# Fitting an antibody to a bacterial cupin

How does an antibody grip a surface where positive and negative charges lie beside hydrophobic side chains and exposed backbone? That is the problem posed by this patch of strands and loops on a bacterial cupin, where every buried polar group needs a partner to replace the water it loses.

Target sequence: MAEERRFKITDFADIPAVPCPCGMSRRAFAESSGGRISFHVVEISTDARMHYHKNHIEIYYILEGSGFLEVDGEKTAVKPGMSILIKEYCRHRSVGKLKIVNVSLPAFDPEDEWFD

Starting antibody Fv: VH: DVQLQESGPSLVKPSQTLSLTCSVTGDLKSFLGVSWIRKFPGNRLEYMGYVLYSGDIDYNPSLKSRISITRDTSKNQYYLDLNSVTTEDTATYYCANEYLDYWGQGTLVTVSA VL: DIVLTQSPATLSVTPGNSVSLSCRASQSIINFLHWYQQKSHESPRLLIKFASTLESGIPSRFSGSGSGTDFTLSINSVETEDFGMYFCQQAIKLPFTFGGGTKLEIK

The two are predicted to dock like this:
């Protein structure tokens, strides 16, 4: 059996957008990383419901737009170039029109989304 | 360009509700919503809160029991209601966009018997 | 709430000289500090965004510096139209808060 390449290159323009609660998402790398990460480019157009994850951390990187990130009861303004680490159990949601990178470690699990 | 204009009464009696309107015109492509700010005599500025076009709201905790900020997206109008006013609410009231990049001209509201 | 302390309260200057205005935050606001000018009978005008970014249409004699808790607005060669009030505002955490202002007046 030939070994797979030790890298993967993806142009997100080629990935179909799918609906998510806050807008539209393009996703990669969950399967090809063996479930270790998933990488999302998310266009946020609807204020998301406050939620948290029990078994994942997330990293947001703001690509475009303006808005707020509500994190454990604090609303913080965000701008392009900011990066935000969201640890397990941290309540969070985005507010406003934003385009972000969201990296999940381990890979996104739709069953690991909890609400108060 | 986005333009903001405050309107409403210039005189309000104590214990009444102060009601103001912010009318928004221009290119609203990047516009998220309206914040309200007031400037007291003596040059102290206070952020009052916002409402976004989506309906999201955030109020200054100092005003939370008395303030309501609402909007009518079909008219591009945003409203401030401040209940149970006292003379200490006398101020110039401004509306601005969500990040305070651009402000209306302001309207002085005097609370007096 | 994040407290912003501006100093001095009043700054008297002869046109042509340069000045610096100070704003200090009670906790780190990274670079989320904006500077506004307000002249008599006008609304506040945004001068500097994010500590150091000059807003479009603002003369280059204005500049901003600082990060964390200590911020400075500098005016190189003050002109007569620059007299008025200057406010800093933290933009990182709601509720947004403002400094008490610095009055720039003619000496």
């Amino acid at each position: 059996m030939a070994e797979e390449r030790r890298f993967k290159i993806t142009d997100f323009a080629d990935i179909p957008a799918v609906p998510c609660p806050c807008g539209m998402s393009r996703r990669a790398f969950a399967e090809s990383s063996g479930g270790r990460i998933s990488f999302h480019v998310v266009e946020i157009s609807t204020d998301a419901r406050m939620h948290y994850h029990k078994n994942h951390i997330e990293i947001y990187y703001i690509l475009e737009g303006s808005g707020f990130l509500e994190v454990d009861g604090e609303k913080t303004a965000v701008k392009p170039g900011m990066s935000i680490l969201i640890k397990e159990y941290c309540r969070h949601r985005s507010v406003g029109k934003l385009k972000i990178v969201n990296v999940s470690l381990p890979a996104f699990d739709p069953e690991d989304e909890w609400f108060d | 360009d986005v333009q903001l204009q405050e309107s409403g009464p210039s005189l309000v009696k104590p214990s009444q509700t102060l009601s103001l309107t912010c009318s928004v015109t221009g290119d609203l492509k990047s516009f998220l919503g309206v914040s309200w700010i007031r400037k007291f005599p003596g040059n102290r500025l206070e952020y009052m809160g916002y409402v976004l076009y989506s309906g999201d709201i955030d109020y200054n905790p100092s005003l939370k029991s008395r303030i309501s900020i609402t909007r009518d997206t079909s008219k591009n109008q945003y409203y401030l209601d401040l209940n149970s006013v006292t003379t200490e609410d006398t101020a110039t009231y401004y509306c601005a966009n969500e990040y305070l990049d651009y402000w209306g001209q302001g309207t002085l509201v005097t609370v007096s018997a | 709430d994040i407290v912003l302390t501006q100093s001095p309260a009043t700054l008297s200057v002869t046109p042509g000289n340069s000045v610096s205005l100070s704003c200090r935050a009670s906790q780190s606001i990274i670079n989320f500090l904006h500077w506004y000018q307000q002249k008599s009978h006008e609304s506040p005008r945004l001068l500097i965004k994010f500590a150091s970014t000059l807003e479009s249409g603002i003369p280059s004699r204005f500049s901003g510096s600082g990060s964390g808790t200590d911020f400075t607005l500098s005016i190189n060669s003050v002109e007569t139209e620059d007299f008025g009030m200057y406010f800093c505002q933290q933009a990182i955490k709601l509720p947004f808060t403002f400094g008490g202002g610095t009055k720039l007046e003619i000496k």

HC and LC denote the antibody's heavy and light chains, and numbering is sequential along each chain. All structures and binding effects here come from a predictive model, with none measured at the bench.

At the start, HC Asp56 forms salt bridges with target Lys75 and Arg93, and HC Asp58 also pairs with that lysine. Target Phe68 lies against HC Tyr50, HC Tyr99, LC Leu94 and LC Phe96. Each step modifies the baseline, the best design so far, and its replacements are kept only if it ranks better.

## HC p.Asp58Val and LC p.Ala91Thr

What happens when both positions receive beta-branched side chains? The design ranks far worse. Valine cannot reproduce the salt bridge from HC Asp58 to target Lys75, while threonine adds bulk where LC Ala91 grazes target Ala77. No reliable pose emerges, and either replacement could be responsible.

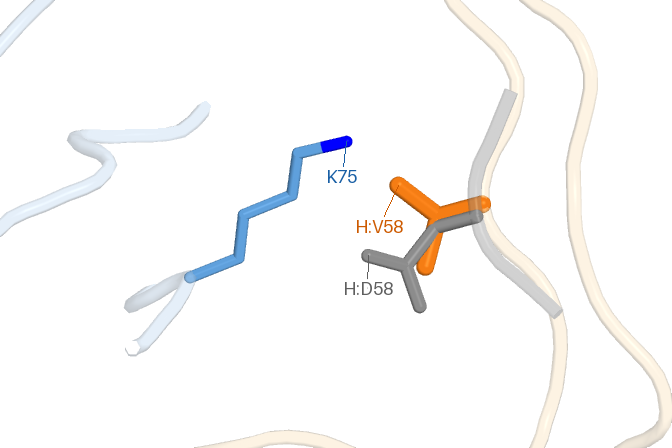
HC p.Asp58Val is overlaid on the earlier pose beside target Lys75, with the old side chain gray, the new one orange and the target blue. Here and below, any dashes link polar atoms that lie close in one sampled model; only those that persist from model to model count as bonds in the text.

## HC p.Tyr99Phe and LC p.Ile92Leu

How does removing a hydroxyl and moving a methyl branch affect the design? Predicted binding is improved. In CDR-H3, Phe99 still rests on target Ser66, Gly67 and Phe68, but gives up tyrosine's contact with Ala77 and its hydrogen bonds to the Gly67 and Val78 backbone. LC Leu92 keeps the backbone hydrogen bond to target Ala77 and adds packing against Thr76, while LC Lys93 loses its packing on target Glu74.

The new packing may outweigh these losses, though neither replacement can be credited alone. Both enter the baseline.

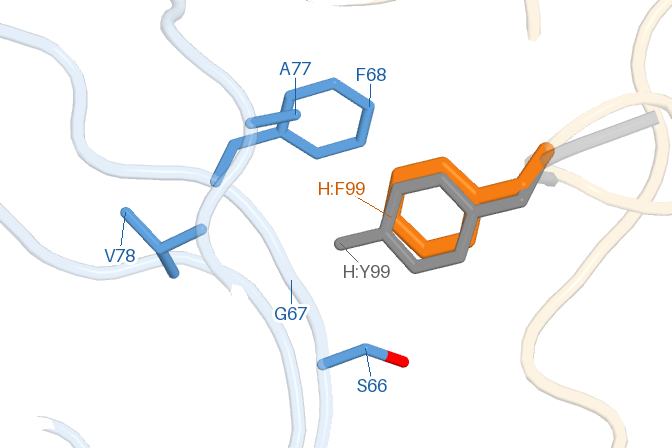
HC p.Tyr99Phe is shown with target Ser66, Gly67, Phe68, Ala77 and Val78.

## HC p.Asp56Val

Does a small hydrophobic residue suit this CDR-H2 position? Predicted affinity falls sharply. Aspartate touches target Val95 and sits near the like-charged Asp47, so valine might seem attractive. However, the variant cannot be placed with confidence, probably because it cannot form the salt bridges to target Lys75 and Arg93.

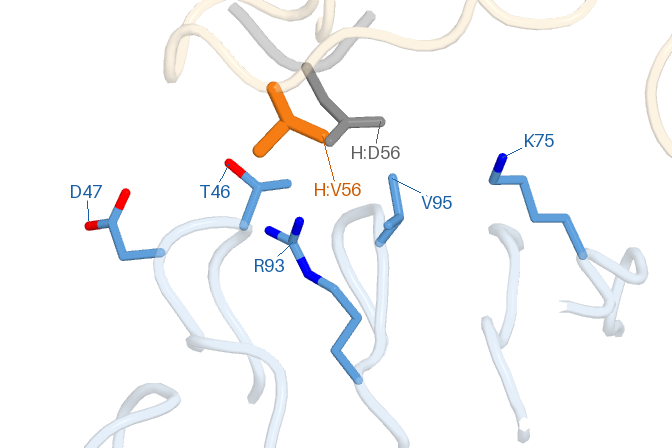
HC p.Asp56Val appears among target Asp47, Lys75, Arg93 and Val95.

## HC p.Asp56Tyr

What about a ring with a hydroxyl? The variant is predicted to bind far worse, and its pose is uncertain. Tyrosine can form hydrogen bonds, but a bulky neutral group seems a poor substitute for a carboxylate between two positive charges.

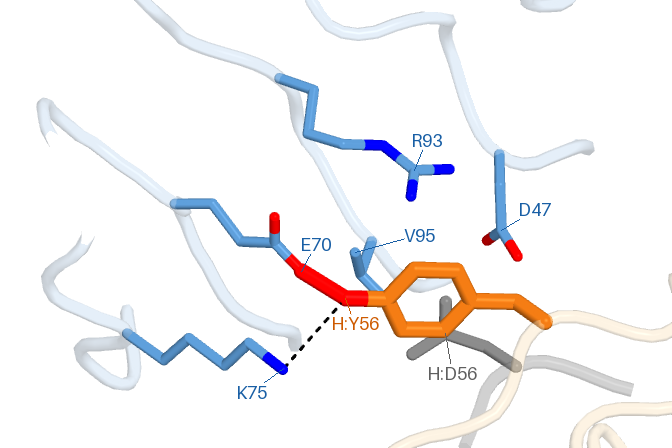
HC p.Asp56Tyr is drawn with target Asp47, Lys75, Arg93 and Val95.

## HC p.Asp56Asn and LC p.Ala91Val

How does an amide fare alongside a larger CDR-L3 residue? Predicted binding is greatly reduced. HC Asn56 stays against target Val95 but has no salt bridges. LC Val91, like alanine, only brushes target Ala77. Elsewhere, HC Phe99 gains contact with that alanine, and LC Leu94 loses its backbone hydrogen bond to target Lys75. Lost charge and a disturbed loop may both contribute.

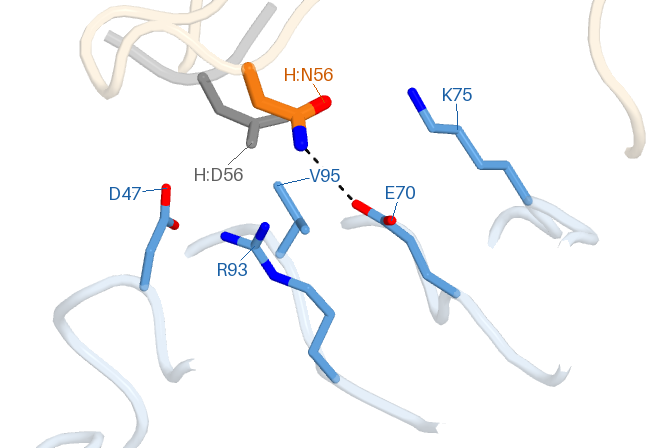
HC p.Asp56Asn is seen near target Asp47, Lys75, Arg93 and Val95.

## HC p.Asp56Glu and LC p.Phe50Tyr

What follows from lengthening the acid and adding a hydroxyl in CDR-L2? Predicted binding is essentially unchanged. HC Glu56 retains the salt bridges, and LC Tyr50 meets target Lys79 as phenylalanine does. The backbones of HC Ile57 and LC Leu94 lose their hydrogen bonds to target Lys75. Charge appears to matter more than exact length at HC position 56.

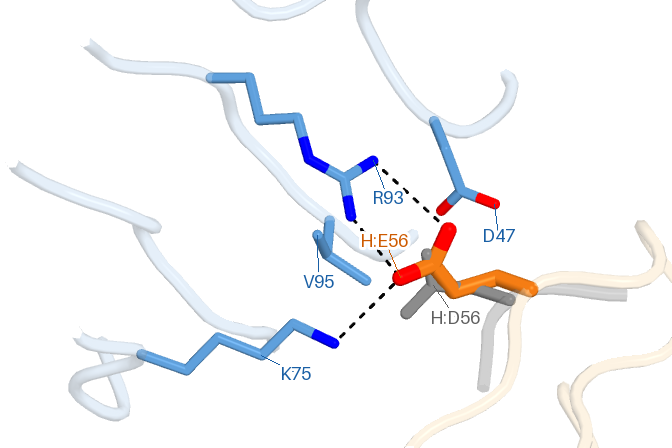
HC p.Asp56Glu is shown with target Asp47, Lys75, Arg93 and Val95.

## LC p.Phe50Trp

Does a larger ring make a difference? It is predicted to be harmless, with no clear benefit. Tryptophan takes over the packing against target Lys79, and HC Leu32 gains contact with target Lys97. Phenylalanine probably already offers Lys79 enough surface, and it stays.

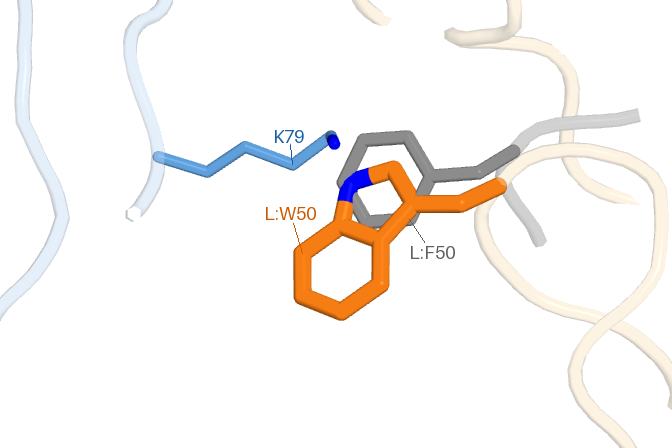
LC p.Phe50Trp appears beside target Lys79.

## HC p.Asp56Arg and HC p.Asp58Phe

Can a base and an aromatic residue stand in for these acids? The pair ranks far worse and yields no dependable pose. Both carboxylates that pair with target Lys75 are gone, and arginine would plausibly repel that lysine and target Arg93.

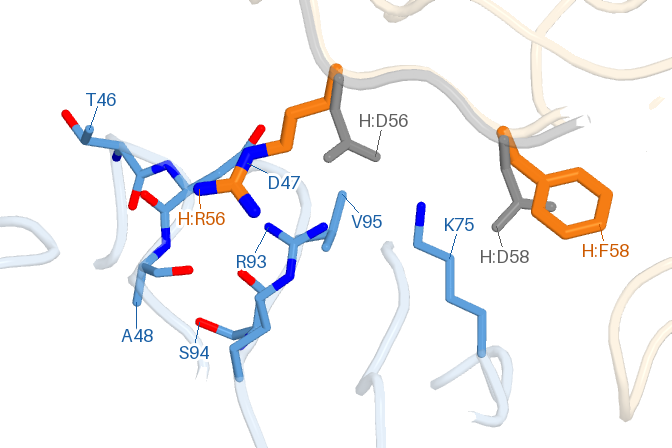
HC p.Asp56Arg and p.Asp58Phe are overlaid on the earlier pose near target Asp47, Lys75, Arg93 and Val95.

## LC p.Asn31Ser

What does a smaller polar residue do in CDR-L1? Predicted affinity stays about level. Both side chains merely skim target Lys79, which suggests a peripheral position. New contacts from HC Leu32 to target Lys97 and from LC Phe32 to target Val78 bring no evident advantage.

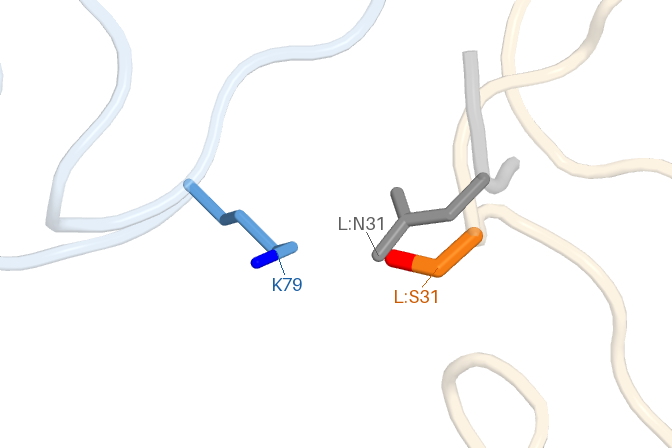
LC p.Asn31Ser is drawn beside target Lys79.

## HC p.Asp56Asn

How does the amide perform alone? It is predicted to bind worse. Asparagine keeps the contact with target Val95 and hydrogen-bonds to Asp47 and Lys75, but this apparently does not repay the lost salt bridges. The decline is milder than with LC p.Ala91Val included, suggesting that the valine carries its own cost in that pairing.

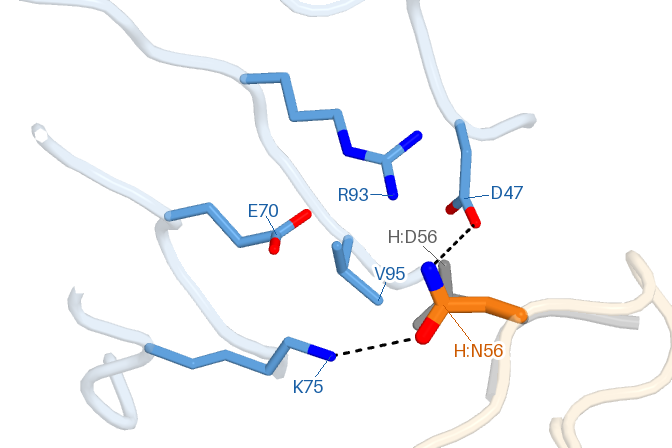
HC p.Asp56Asn appears among target Asp47, Lys75, Arg93 and Val95.

## HC p.Leu52Thr and LC p.Phe96Ser

What if two hydrophobic residues become small and polar? Predicted binding is reduced. HC position 52 trades a glancing contact with target Val95 for one with Asp47. LC Ser96 loses phenylalanine's contact with target Phe68, and HC Tyr50 also leaves that ring. HC Phe99 no longer meets target Gly67, and the backbone bond from LC Leu94 to target Lys75 disappears.

LC Lys93 and LC Phe32 gain contacts with target Thr76 and Val78, respectively. The thinner aromatic cluster probably outweighs these, though the replacements are not tested separately.

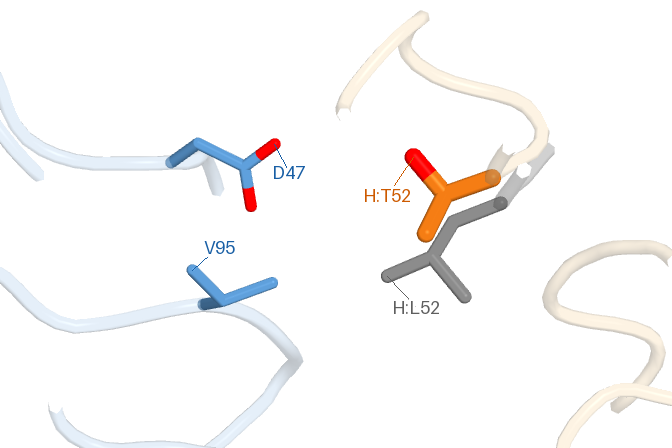
HC p.Leu52Thr is shown with target Asp47 and Val95.

## LC p.Leu92Lys

Does a positive charge suit this CDR-L3 position? Predicted affinity falls steeply. Leucine's packing on target Thr76 and its backbone pairing with Ala77 give way to a backbone hydrogen bond to Thr76. Lysine seems to upset the loop's alignment with the target strand.

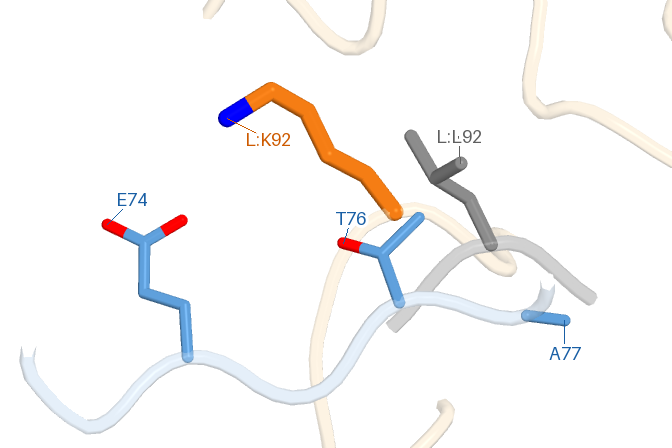
LC p.Leu92Lys is seen with target Glu74, Thr76 and Ala77.

## LC p.Leu92Val

How about a shorter hydrophobic side chain? Valine is predicted to be harmful. The backbone bond to target Ala77 survives, but the packing on Thr76 does not, suggesting that leucine's reach matters.

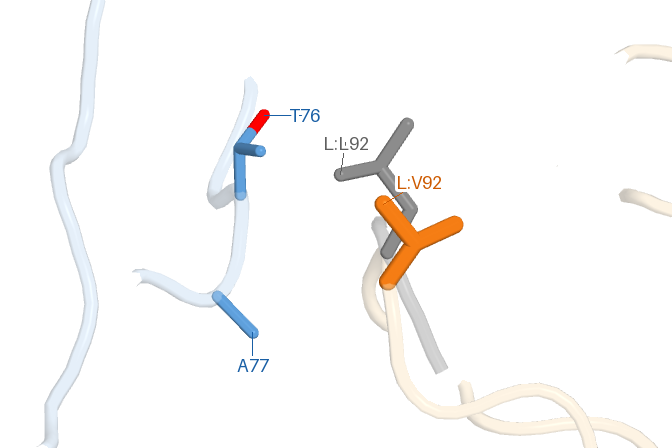
LC p.Leu92Val appears beside target Thr76 and Ala77.

## LC p.Phe32Trp and LC p.Leu92Ile

What comes of enlarging a CDR-L1 ring while restoring isoleucine? The design ranks worse. LC Trp32 adds target Val78 to the existing contacts with Ala77, Lys79 and Met82. LC Ile92, like valine, keeps the backbone bond but misses target Thr76. That loss could explain the result, although tryptophan may also contribute.

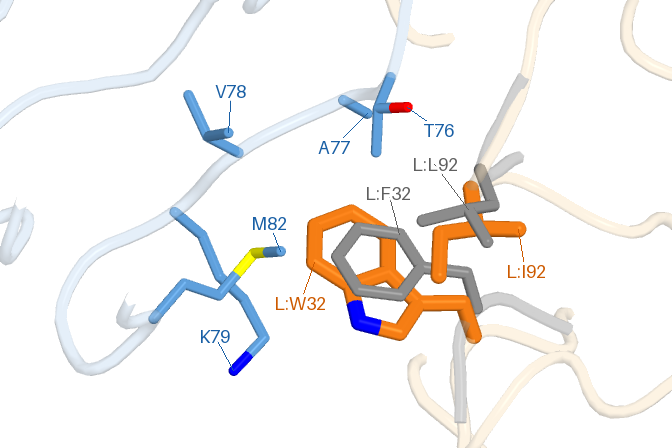
LC p.Phe32Trp and p.Leu92Ile are drawn with target Thr76, Ala77, Val78, Lys79 and Met82.

## HC p.Asp56Asn and HC p.Phe99Met

How does the amide combine with a flexible CDR-H3 side chain? Predicted affinity falls. HC Asn56 still touches target Val95, but offers only a hydrogen bond to Lys75 in place of the salt bridges. HC Met99 keeps target Gly67 and Phe68 while exchanging Ser66 for Ala77. Asparagine alone also ranks worse, so methionine's effect is unclear.

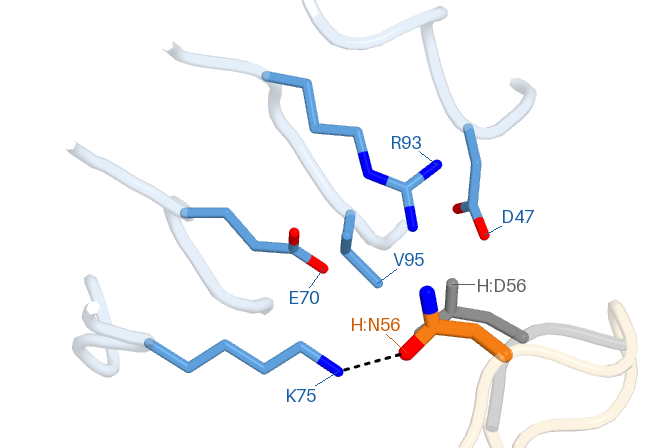
HC p.Asp56Asn is shown near target Asp47, Lys75, Arg93 and Val95.

## HC p.Glu98Thr

What happens when a CDR-H3 acid becomes smaller and neutral? The design is predicted to bind better. Glutamate has no consistent contact with the target, whereas threonine settles against target Phe68. It plausibly extends the packing around that ring while removing a charge with no target partner. The replacement joins the baseline.

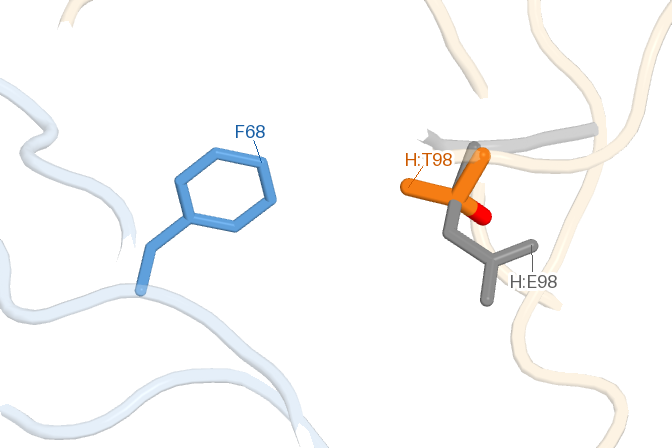
HC p.Glu98Thr appears beside target Phe68.

## HC p.Glu98Thr, HC p.Tyr99Phe and LC p.Ile92Leu together

The best design carries these three replacements. It ranks far better than the start, and its interface is modelled with confidence.

Final sequence: VH: DVQLQESGPSLVKPSQTLSLTCSVTGDLKSFLGVSWIRKFPGNRLEYMGYVLYSGDIDYNPSLKSRISITRDTSKNQYYLDLNSVTTEDTATYYCANTFLDYWGQGTLVTVSA VL: DIVLTQSPATLSVTPGNSVSLSCRASQSIINFLHWYQQKSHESPRLLIKFASTLESGIPSRFSGSGSGTDFTLSINSVETEDFGMYFCQQALKLPFTFGGGTKLEIK

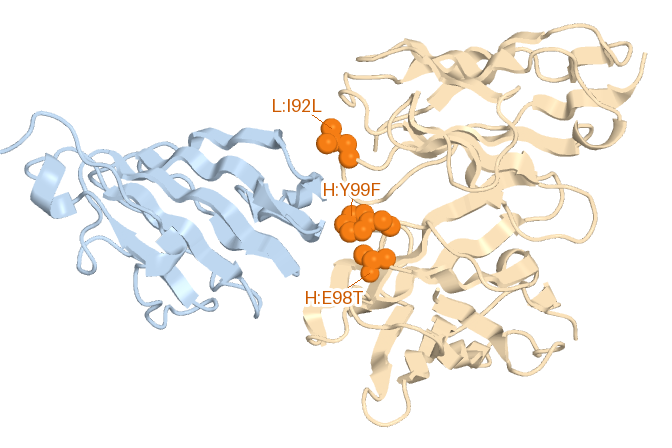
The final complex shows the target in pale blue, the antibody in pale orange and the altered side chains as orange spheres.

## What this target wants from a binder

The predictions favor an acid at HC position 56, facing target Lys75 and Arg93. Glutamate appears tolerated, but every variant with a neutral or positive residue there ranks worse. Keeping HC Asp58 and a small LC Ala91 also looks preferable, though that evidence comes from paired replacements.

Around target Phe68, they favor uncharged packing from HC Tyr50, Thr98 and Phe99 and from LC Leu94 and Phe96. At LC position 92 they favor leucine, which reaches target Thr76 while its backbone pairs with Ala77. Near target Lys79 there is more freedom, with LC position 50 accepting other aromatic rings and LC position 31 accepting serine.

On these predictions, the things to avoid are removing the CDR-H2 acids, thinning the aromatic cluster, and placing lysine or a beta-branched residue at LC position 92.